Biochemist: The target is a DUF7793 domain-containing protein from a Sphingobacteriaceae bacterium: MTQNNITETRTASIHIDKNDIVIITMKNCGKVDEYDVLDFNLVLRHLTGGKPVLKLFDGRANWSMDRKAKERAKLENSAHHTLARAVVVSNFIKAALFKYLHELGKKGFPQEFFTDKDEAYKWLLSLKEKPKG

The starting nanobody, numbered sequentially, is: QVQLQESGGGLVQPGGSLRLSCAASGSISRIDAMGWYRQAPGKQRELVAAILRRGGTIYADSVKGRFTISRDNAKNTVYLQMNSLKPEDTAVYYCTAYDYDTEETYWGQGTQVTVSS

Predicted structure:
Amino acid sequence: MTQNNITETRTASIHIDKNDIVIITMKNCGKVDEYDVLDFNLVLRHLTGGKPVLKLFDGRANWSMDRKAKERAKLENSAHHTLARAVVVSNFIKAALFKYLHELGKKGFPQEFFTDKDEAYKWLLSLKEKPKG
Amino acid sequence: QVQLQESGGGLVQPGGSLRLSCAASGSISRIDAMGWYRQAPGKQRELVAAILRRGGTIYADSVKGRFTISRDNAKNTVYLQMNSLKPEDTAVYYCTAYDYDTEETYWGQGTQVTVSS
């Protein structure tokens, strides 16, 4: 087991845990630009081999996205990279952002919002037990 | 087009250190990420380390804690500091550059690193 295998970008820490869940923890990084999104996508592609995965996105840190970053992230949601995403947020503005990004994708995937990281993780595990494609 | 020139390879004893350098030239405005792959005889080419557009880094598990990638944007040069070298690090090391828009990878010619008594 390699918890030492955390990959860092300017905006996030990223790793895959023993249950093949991708854990993403946002940093207090301020404004995220389009190159931050592209860096993030490259890390995900490297870690996952481009395969669709379950994601736990802990977005509670202090950050925001500029317009070009939102547009680039929207393109990410149009690809088949995500089996499901649990999003941990501390405020509704971040939840609205993730709803916006999710709705603009051409292909939906299950996405749920949580204020508790442990509950988010339990939800993702429940999907592994009952995978519906 | 992007041209990549590696240097710094050689023969070193186990436990030793080497620093690889790679200077980029040509259409350098198209380079987003840079990094190093290696290929040992009979093995597939594998990613060793990469440095991202905004400064993040990726390392193979086998080199984490021993190798450090860095970038000098003024010189368009990426470096790989390799410490605590082991015989299993013996390989040809290739500099790479990656264009996010086109998804093209540019490759250097490679530099040999040999770790042997």

Structural biologist: All structures and changes in binding here are computed predictions, not laboratory measurements.

Biochemist: The first variant makes R54A and I58L in CDR2. Arg54 forms salt bridges with the target's Asp33 and Asp36, though it lies near the like-charged Arg10. Ile58 rests on the target's Val43 and His46. What happens?

Structural biologist: It ranks far worse, with no reliable binding pose. Losing the salt bridges may matter in this setting, but neither edit is tested alone.

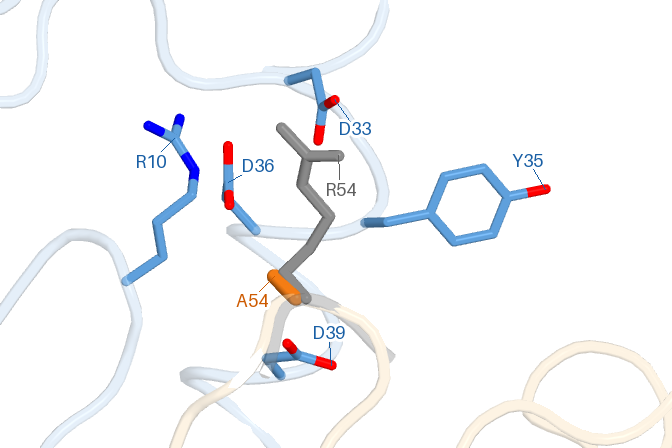
R54A beside target Arg10, Asp33, Tyr35, Asp36 and Asp39, with the old side chain gray, the new one orange and the target's residues blue. Dashes in these pictures mark polar contacts in a single prediction; the text counts only contacts that most of the models share.

Biochemist: Back on the starting design, what about L52Y, R53W and R54N? Leu52 touches the target's Asp39, and both arginines lie against its Tyr35 while hydrogen-bonding to Asp39 through their backbones.

Structural biologist: This also ranks far worse and cannot be placed with confidence. Added bulk and lost positive charge may both suit this acidic patch poorly.

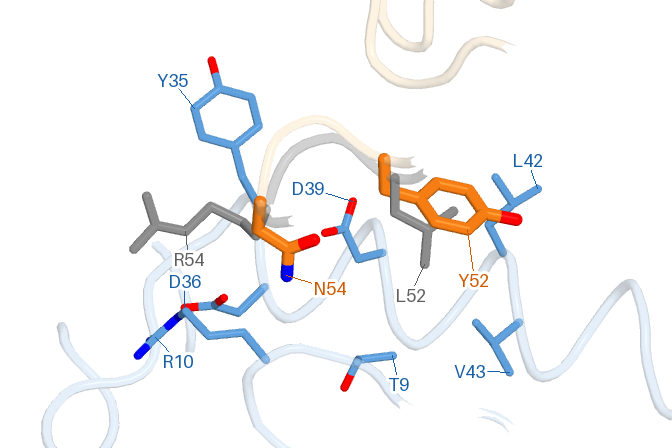
R54N and L52Y laid onto the earlier pose, near target Arg10, Tyr35, Asp36, Asp39 and Leu42.

Biochemist: And Y98P with Y100F, in CDR3? Both tyrosines contact the target's Leu42. Tyr98 hydrogen-bonds to its Arg45, and Tyr100 to its Asp39.

Structural biologist: The variant underperforms badly in silico, with no dependable pose. Proline removes a ring and may distort the loop, while phenylalanine lacks the hydroxyl.

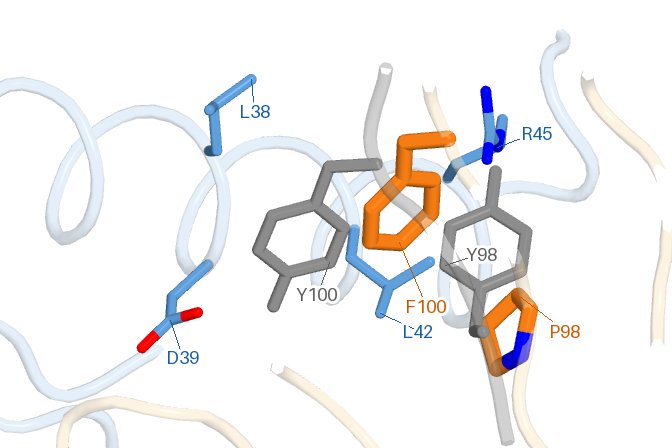
Y100F and Y98P laid onto the earlier pose, with target Leu38, Asp39, Leu42 and Arg45.

Biochemist: Suppose I58L, at the Val43 and His46 contact, comes with A33E in CDR1, where Ala33 just grazes the target's Leu42.

Structural biologist: That ranks better and becomes the working design. Glu33 reaches the target's His46 and hydrogen-bonds to it, while Leu58 adds contact with its Thr7. Either could help. Tyr100 switches its hydrogen bond to the target's Glu76, and the binder's Glu103 loses a salt bridge to Arg45.

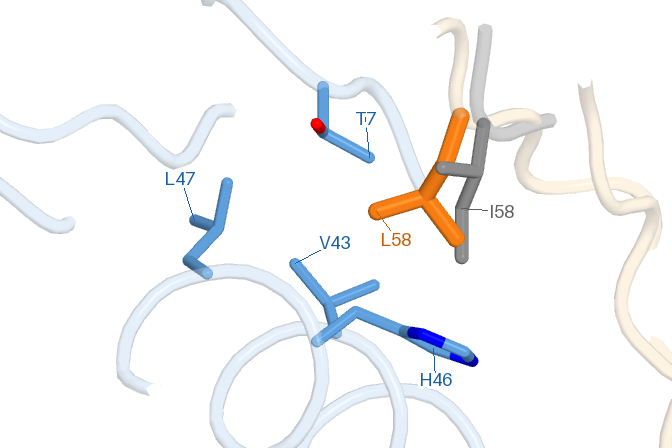
I58L among target Thr7, Val43, His46 and Leu47.

Biochemist: How about D32E, R54Y and G55E? The binder's Asp32 leans on target Leu38, Arg54 has its salt bridges, and Gly55 brushes Asp39.

Structural biologist: It is predicted to bind more weakly, and the pose shifts. Tyr54 hydrogen-bonds to Asp39, but Glu32 scarcely reaches Leu38, Glu55 finds no steady partner, and Arg53 loses its hold on Tyr35 and Asp39. Making the binder more negative beside target aspartates is probably unfavorable.

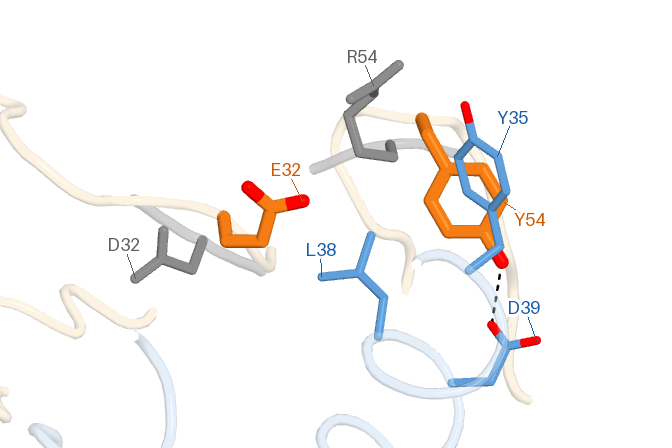
R54Y and D32E near target Tyr35, Leu38 and Asp39, with the old binder laid onto the new pose.

Biochemist: Then T57I and Y98F? Thr57 only skims the target's Thr7 and Glu8, and Tyr98 now lies against Leu42 and Arg45 without a hydrogen bond.

Structural biologist: The pair is superior by the score, so both carry forward. The contacts are essentially unchanged and don't explain the gain, though shedding an unpaired hydroxyl could make the ring easier to bury.

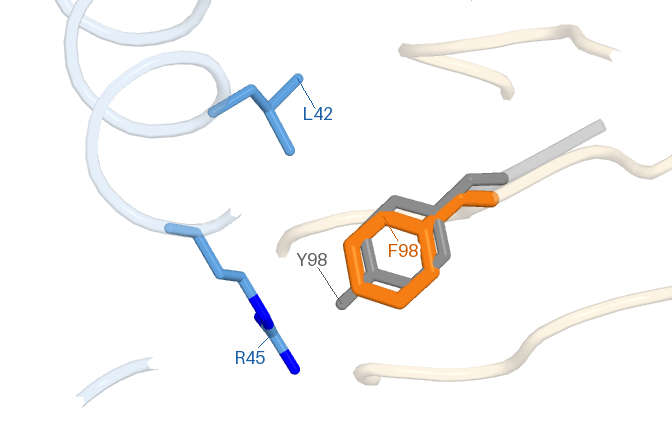
Y98F against target Leu42 and Arg45.

Biochemist: Take L52F, R54A and F98Y. Leu52 touches target Asp39 and Leu42, Arg54 pairs with target Asp33, and Phe98 sits on Leu42 and Arg45.

Structural biologist: It ranks worse than the working design. Phe52 extends to Val43 and His46, and Tyr98 hydrogen-bonds to Arg45, while Ala54 loses the salt bridge but keeps its backbone bond to Asp39. These contacts don't single out a cause.

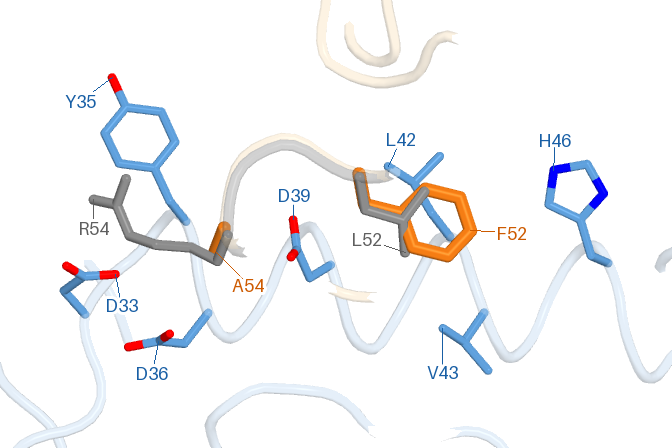
R54A and L52F with target Asp33, Tyr35, Asp36, Asp39, Leu42, Val43 and His46.

Biochemist: What if the same L52F and R54A come with D99I instead? Asp99, in CDR3, has no steady contact with the target.

Structural biologist: This outperforms the working design in silico and replaces it. Phe52 again spreads across the target's helix, and the binder's Glu33 gains contact with Leu42. So the salt bridge at 54 is dispensable here. Ile99 makes no steady contact either. The difference from the previous variant lies in Ile99, perhaps acting through loop shape or charge, in keeping Phe98, or in both.

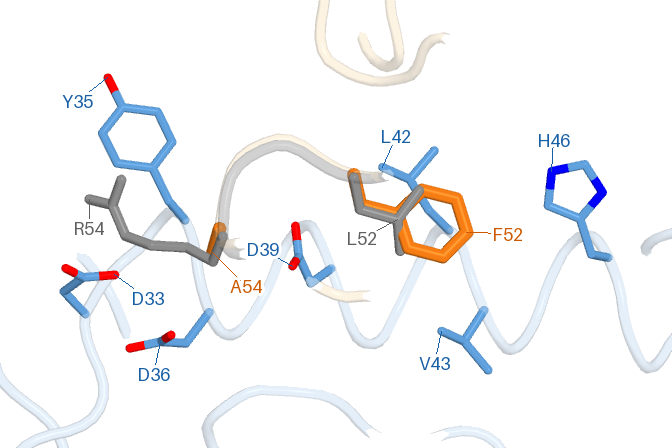
R54A and L52F near target Asp33, Tyr35, Asp39, Leu42, Val43 and His46.

Biochemist: Consider D32Y, F52Y and G55M. Asp32 touches Leu38, Phe52 covers the helix from Asp39 to His46, and Gly55 now hydrogen-bonds to Asp39 through its backbone.

Structural biologist: The variant is far inferior by the score, and no convincing pose emerges. A hydroxyl at 52 could be awkward against hydrophobic residues, or the larger side chains at 32 and 55 could crowd the interface.

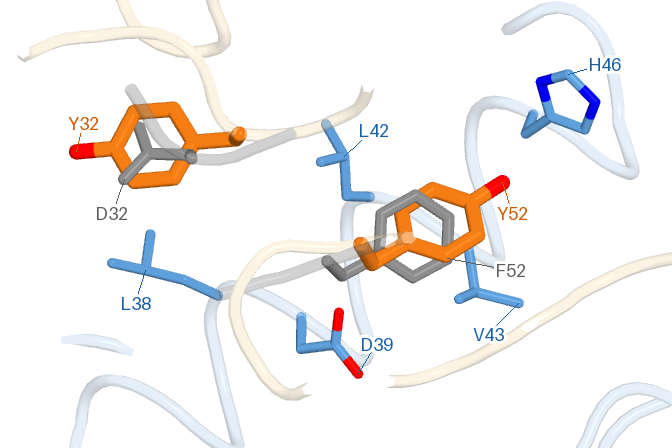
F52Y and D32Y with target Leu38, Asp39, Leu42, Val43 and His46.

Biochemist: And E33S, L58I and F98Y? The binder's Glu33 hydrogen-bonds to His46, Leu58 contacts Thr7, Val43 and His46, and Phe98 rests on Leu42 and Arg45.

Structural biologist: Predicted binding is much weaker, again without a trustworthy pose. Serine is probably too short to reach His46, although the two reversions may contribute.

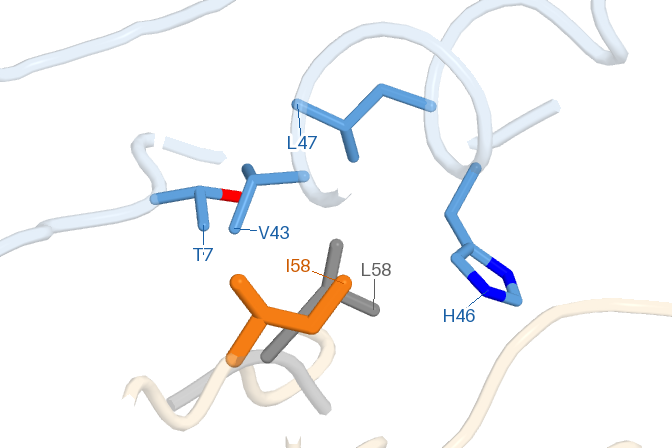
L58I beside target Thr7, Val43, His46 and Leu47.

Biochemist: What of D32L, R53E and G56N? Asp32 meets Leu38, Arg53 lies on Tyr35, and the backbones of Arg53 and Gly56 both bond to Asp39.

Structural biologist: It ranks far worse, and its placement is uncertain. Glutamate may be repelled by the target's aspartates, and replacing glycine may disturb the turn around Asp39.

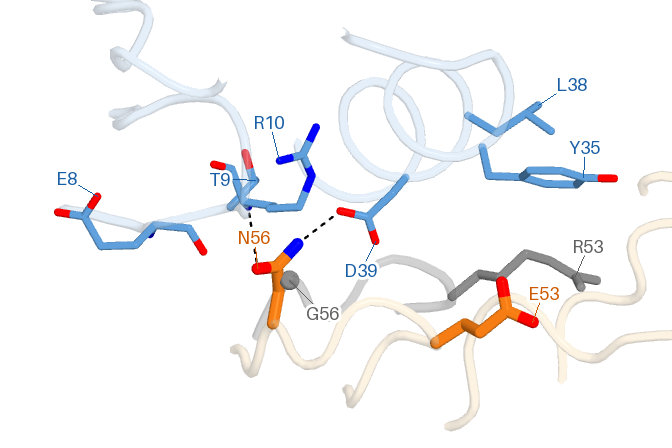
G56N and R53E near target Glu8, Thr9, Arg10, Tyr35, Leu38 and Asp39.

Biochemist: How does F98Y fare with E103D? Phe98 contacts Leu42 and Arg45, while Glu103 in CDR3 has no steady partner.

Structural biologist: They rank about level with the working design, which stays. Tyr98 hydrogen-bonds to Arg45, and Asp103 just reaches it, but the binder's Glu33 loses Leu42 and Tyr100 loses the target's Asn41. Gains and losses may cancel, and tyrosine at 98 appears tolerable in this combination.

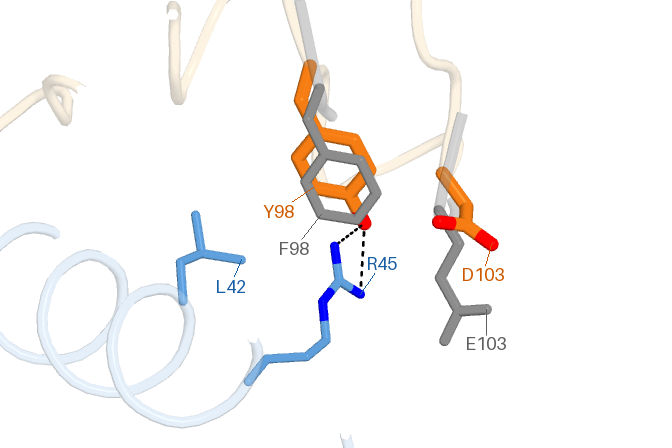
F98Y and E103D with target Leu42 and Arg45.

Biochemist: And G55H with I57F? Gly55 has its backbone bond to Asp39, and Ile57 lightly touches Thr7 and Glu8.

Structural biologist: They underperform by a wide margin in silico. His55 loses that bond, Phe57 only grazes Thr7, and the binder's Tyr59, Asp61 and Lys64 lose contacts with the target's Asn5. Every variant replacing Gly55 ranks worse, suggesting that the turn needs glycine, though other edits always accompany the change.

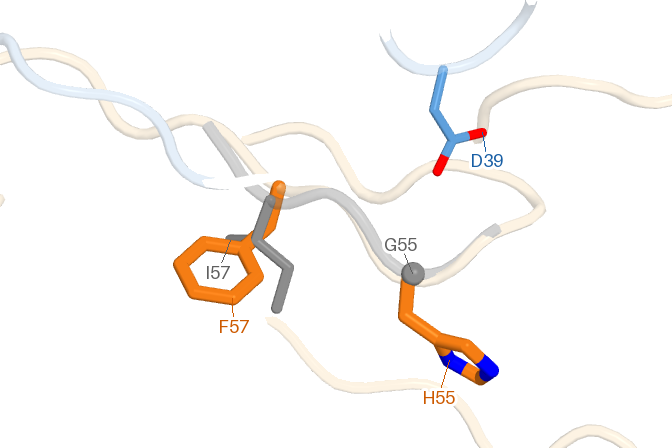
G55H and I57F, with target Asp39.

Biochemist: What about L58I and Y100N? Leu58 touches Thr7, Val43 and His46. Tyr100 lies among the target's Leu38, Asn41, Leu42 and Glu76, hydrogen-bonding to the glutamate.

Structural biologist: The variant is predicted to bind far more weakly. Asn100 keeps only Leu38, and Ile58 trades Thr7 for the target's Leu47. Contacts with Asn5 also fall away. Asparagine seems too small to fill the ring's place or reach Glu76, though both edits may cost something.

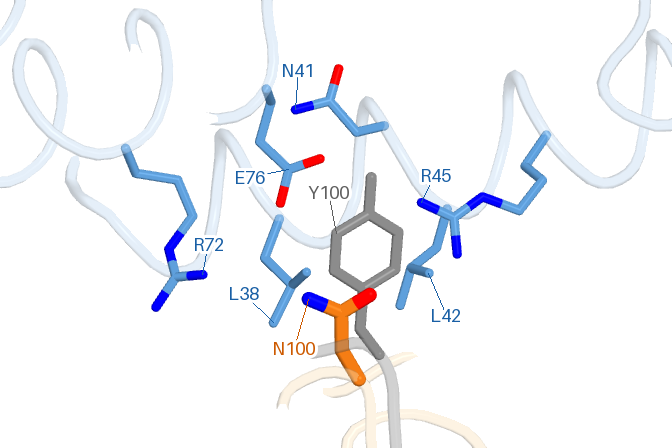
Y100N with target Leu38, Asn41, Leu42, Arg45, Arg72 and Glu76.

Biochemist: And D32Q with L58F, where Asp32 meets Leu38 and Leu58 sits against Thr7, Val43 and His46?

Structural biologist: That is far inferior by the score. Gln32 adds hydrogen bonds to Asp39 and the backbone of Tyr35, but Phe58 gives up Val43 for the target's Leu47. The binder's Glu33 loses Leu42, and Phe98 loses Arg45. The larger side chains may disturb the surrounding fit.

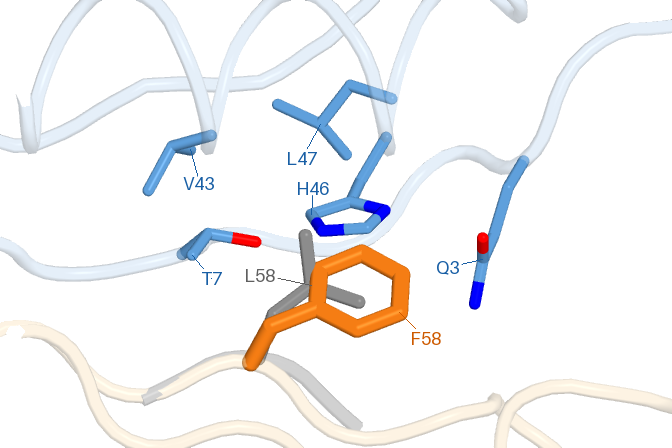
L58F among target Gln3, Thr7, Val43, His46 and Leu47.

Biochemist: Which design comes out best overall?

Structural biologist: The one carrying A33E, L52F, R54A, T57I, I58L, Y98F and D99I. It ranks far better than the start, with a moderately confident predicted interface.

Its sequence is: QVQLQESGGGLVQPGGSLRLSCAASGSISRIDEMGWYRQAPGKQRELVAAIFRAGGILYADSVKGRFTISRDNAKNTVYLQMNSLKPEDTAVYYCTAFIYDTEETYWGQGTQVTVSS

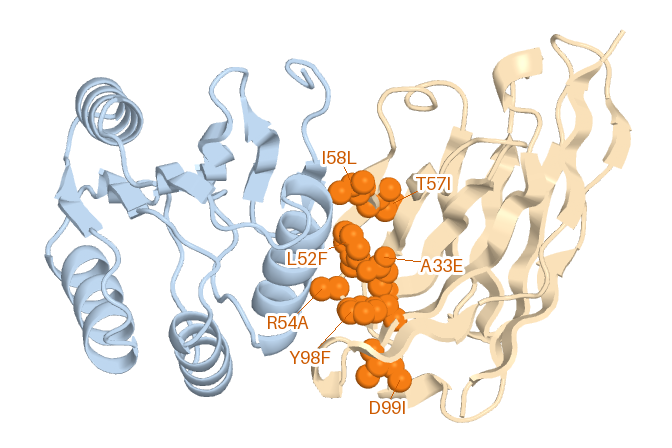
The whole final complex, with the target pale blue, the binder pale orange and side chains that differ from the start as orange spheres.

Biochemist: So what does this target want from a binder?

Structural biologist: The predictions favor covering its helix from Tyr35 to His46, with binder Phe52 over Leu42 and Val43, Leu58 against Val43 and Thr7, and Glu33 bonding to His46. In CDR3 they favor an aromatic ring at 98 and a tyrosine at 100 that reaches Glu76, with Asp101 paired to the target's Arg72.

Polar contacts frame this packing. The backbone of binder residues 53 to 56 holds Asp39, apparently best with glycines at 55 and 56, while Tyr59, Asp61 and Lys64 hold the target's Asn5.

The predictions disfavor acidic residues at 53 or 55, larger side chains at 32, tyrosine at 52, phenylalanine at 58 and a small residue at 100. Because edits always come in groups, each of these preferences is an inference.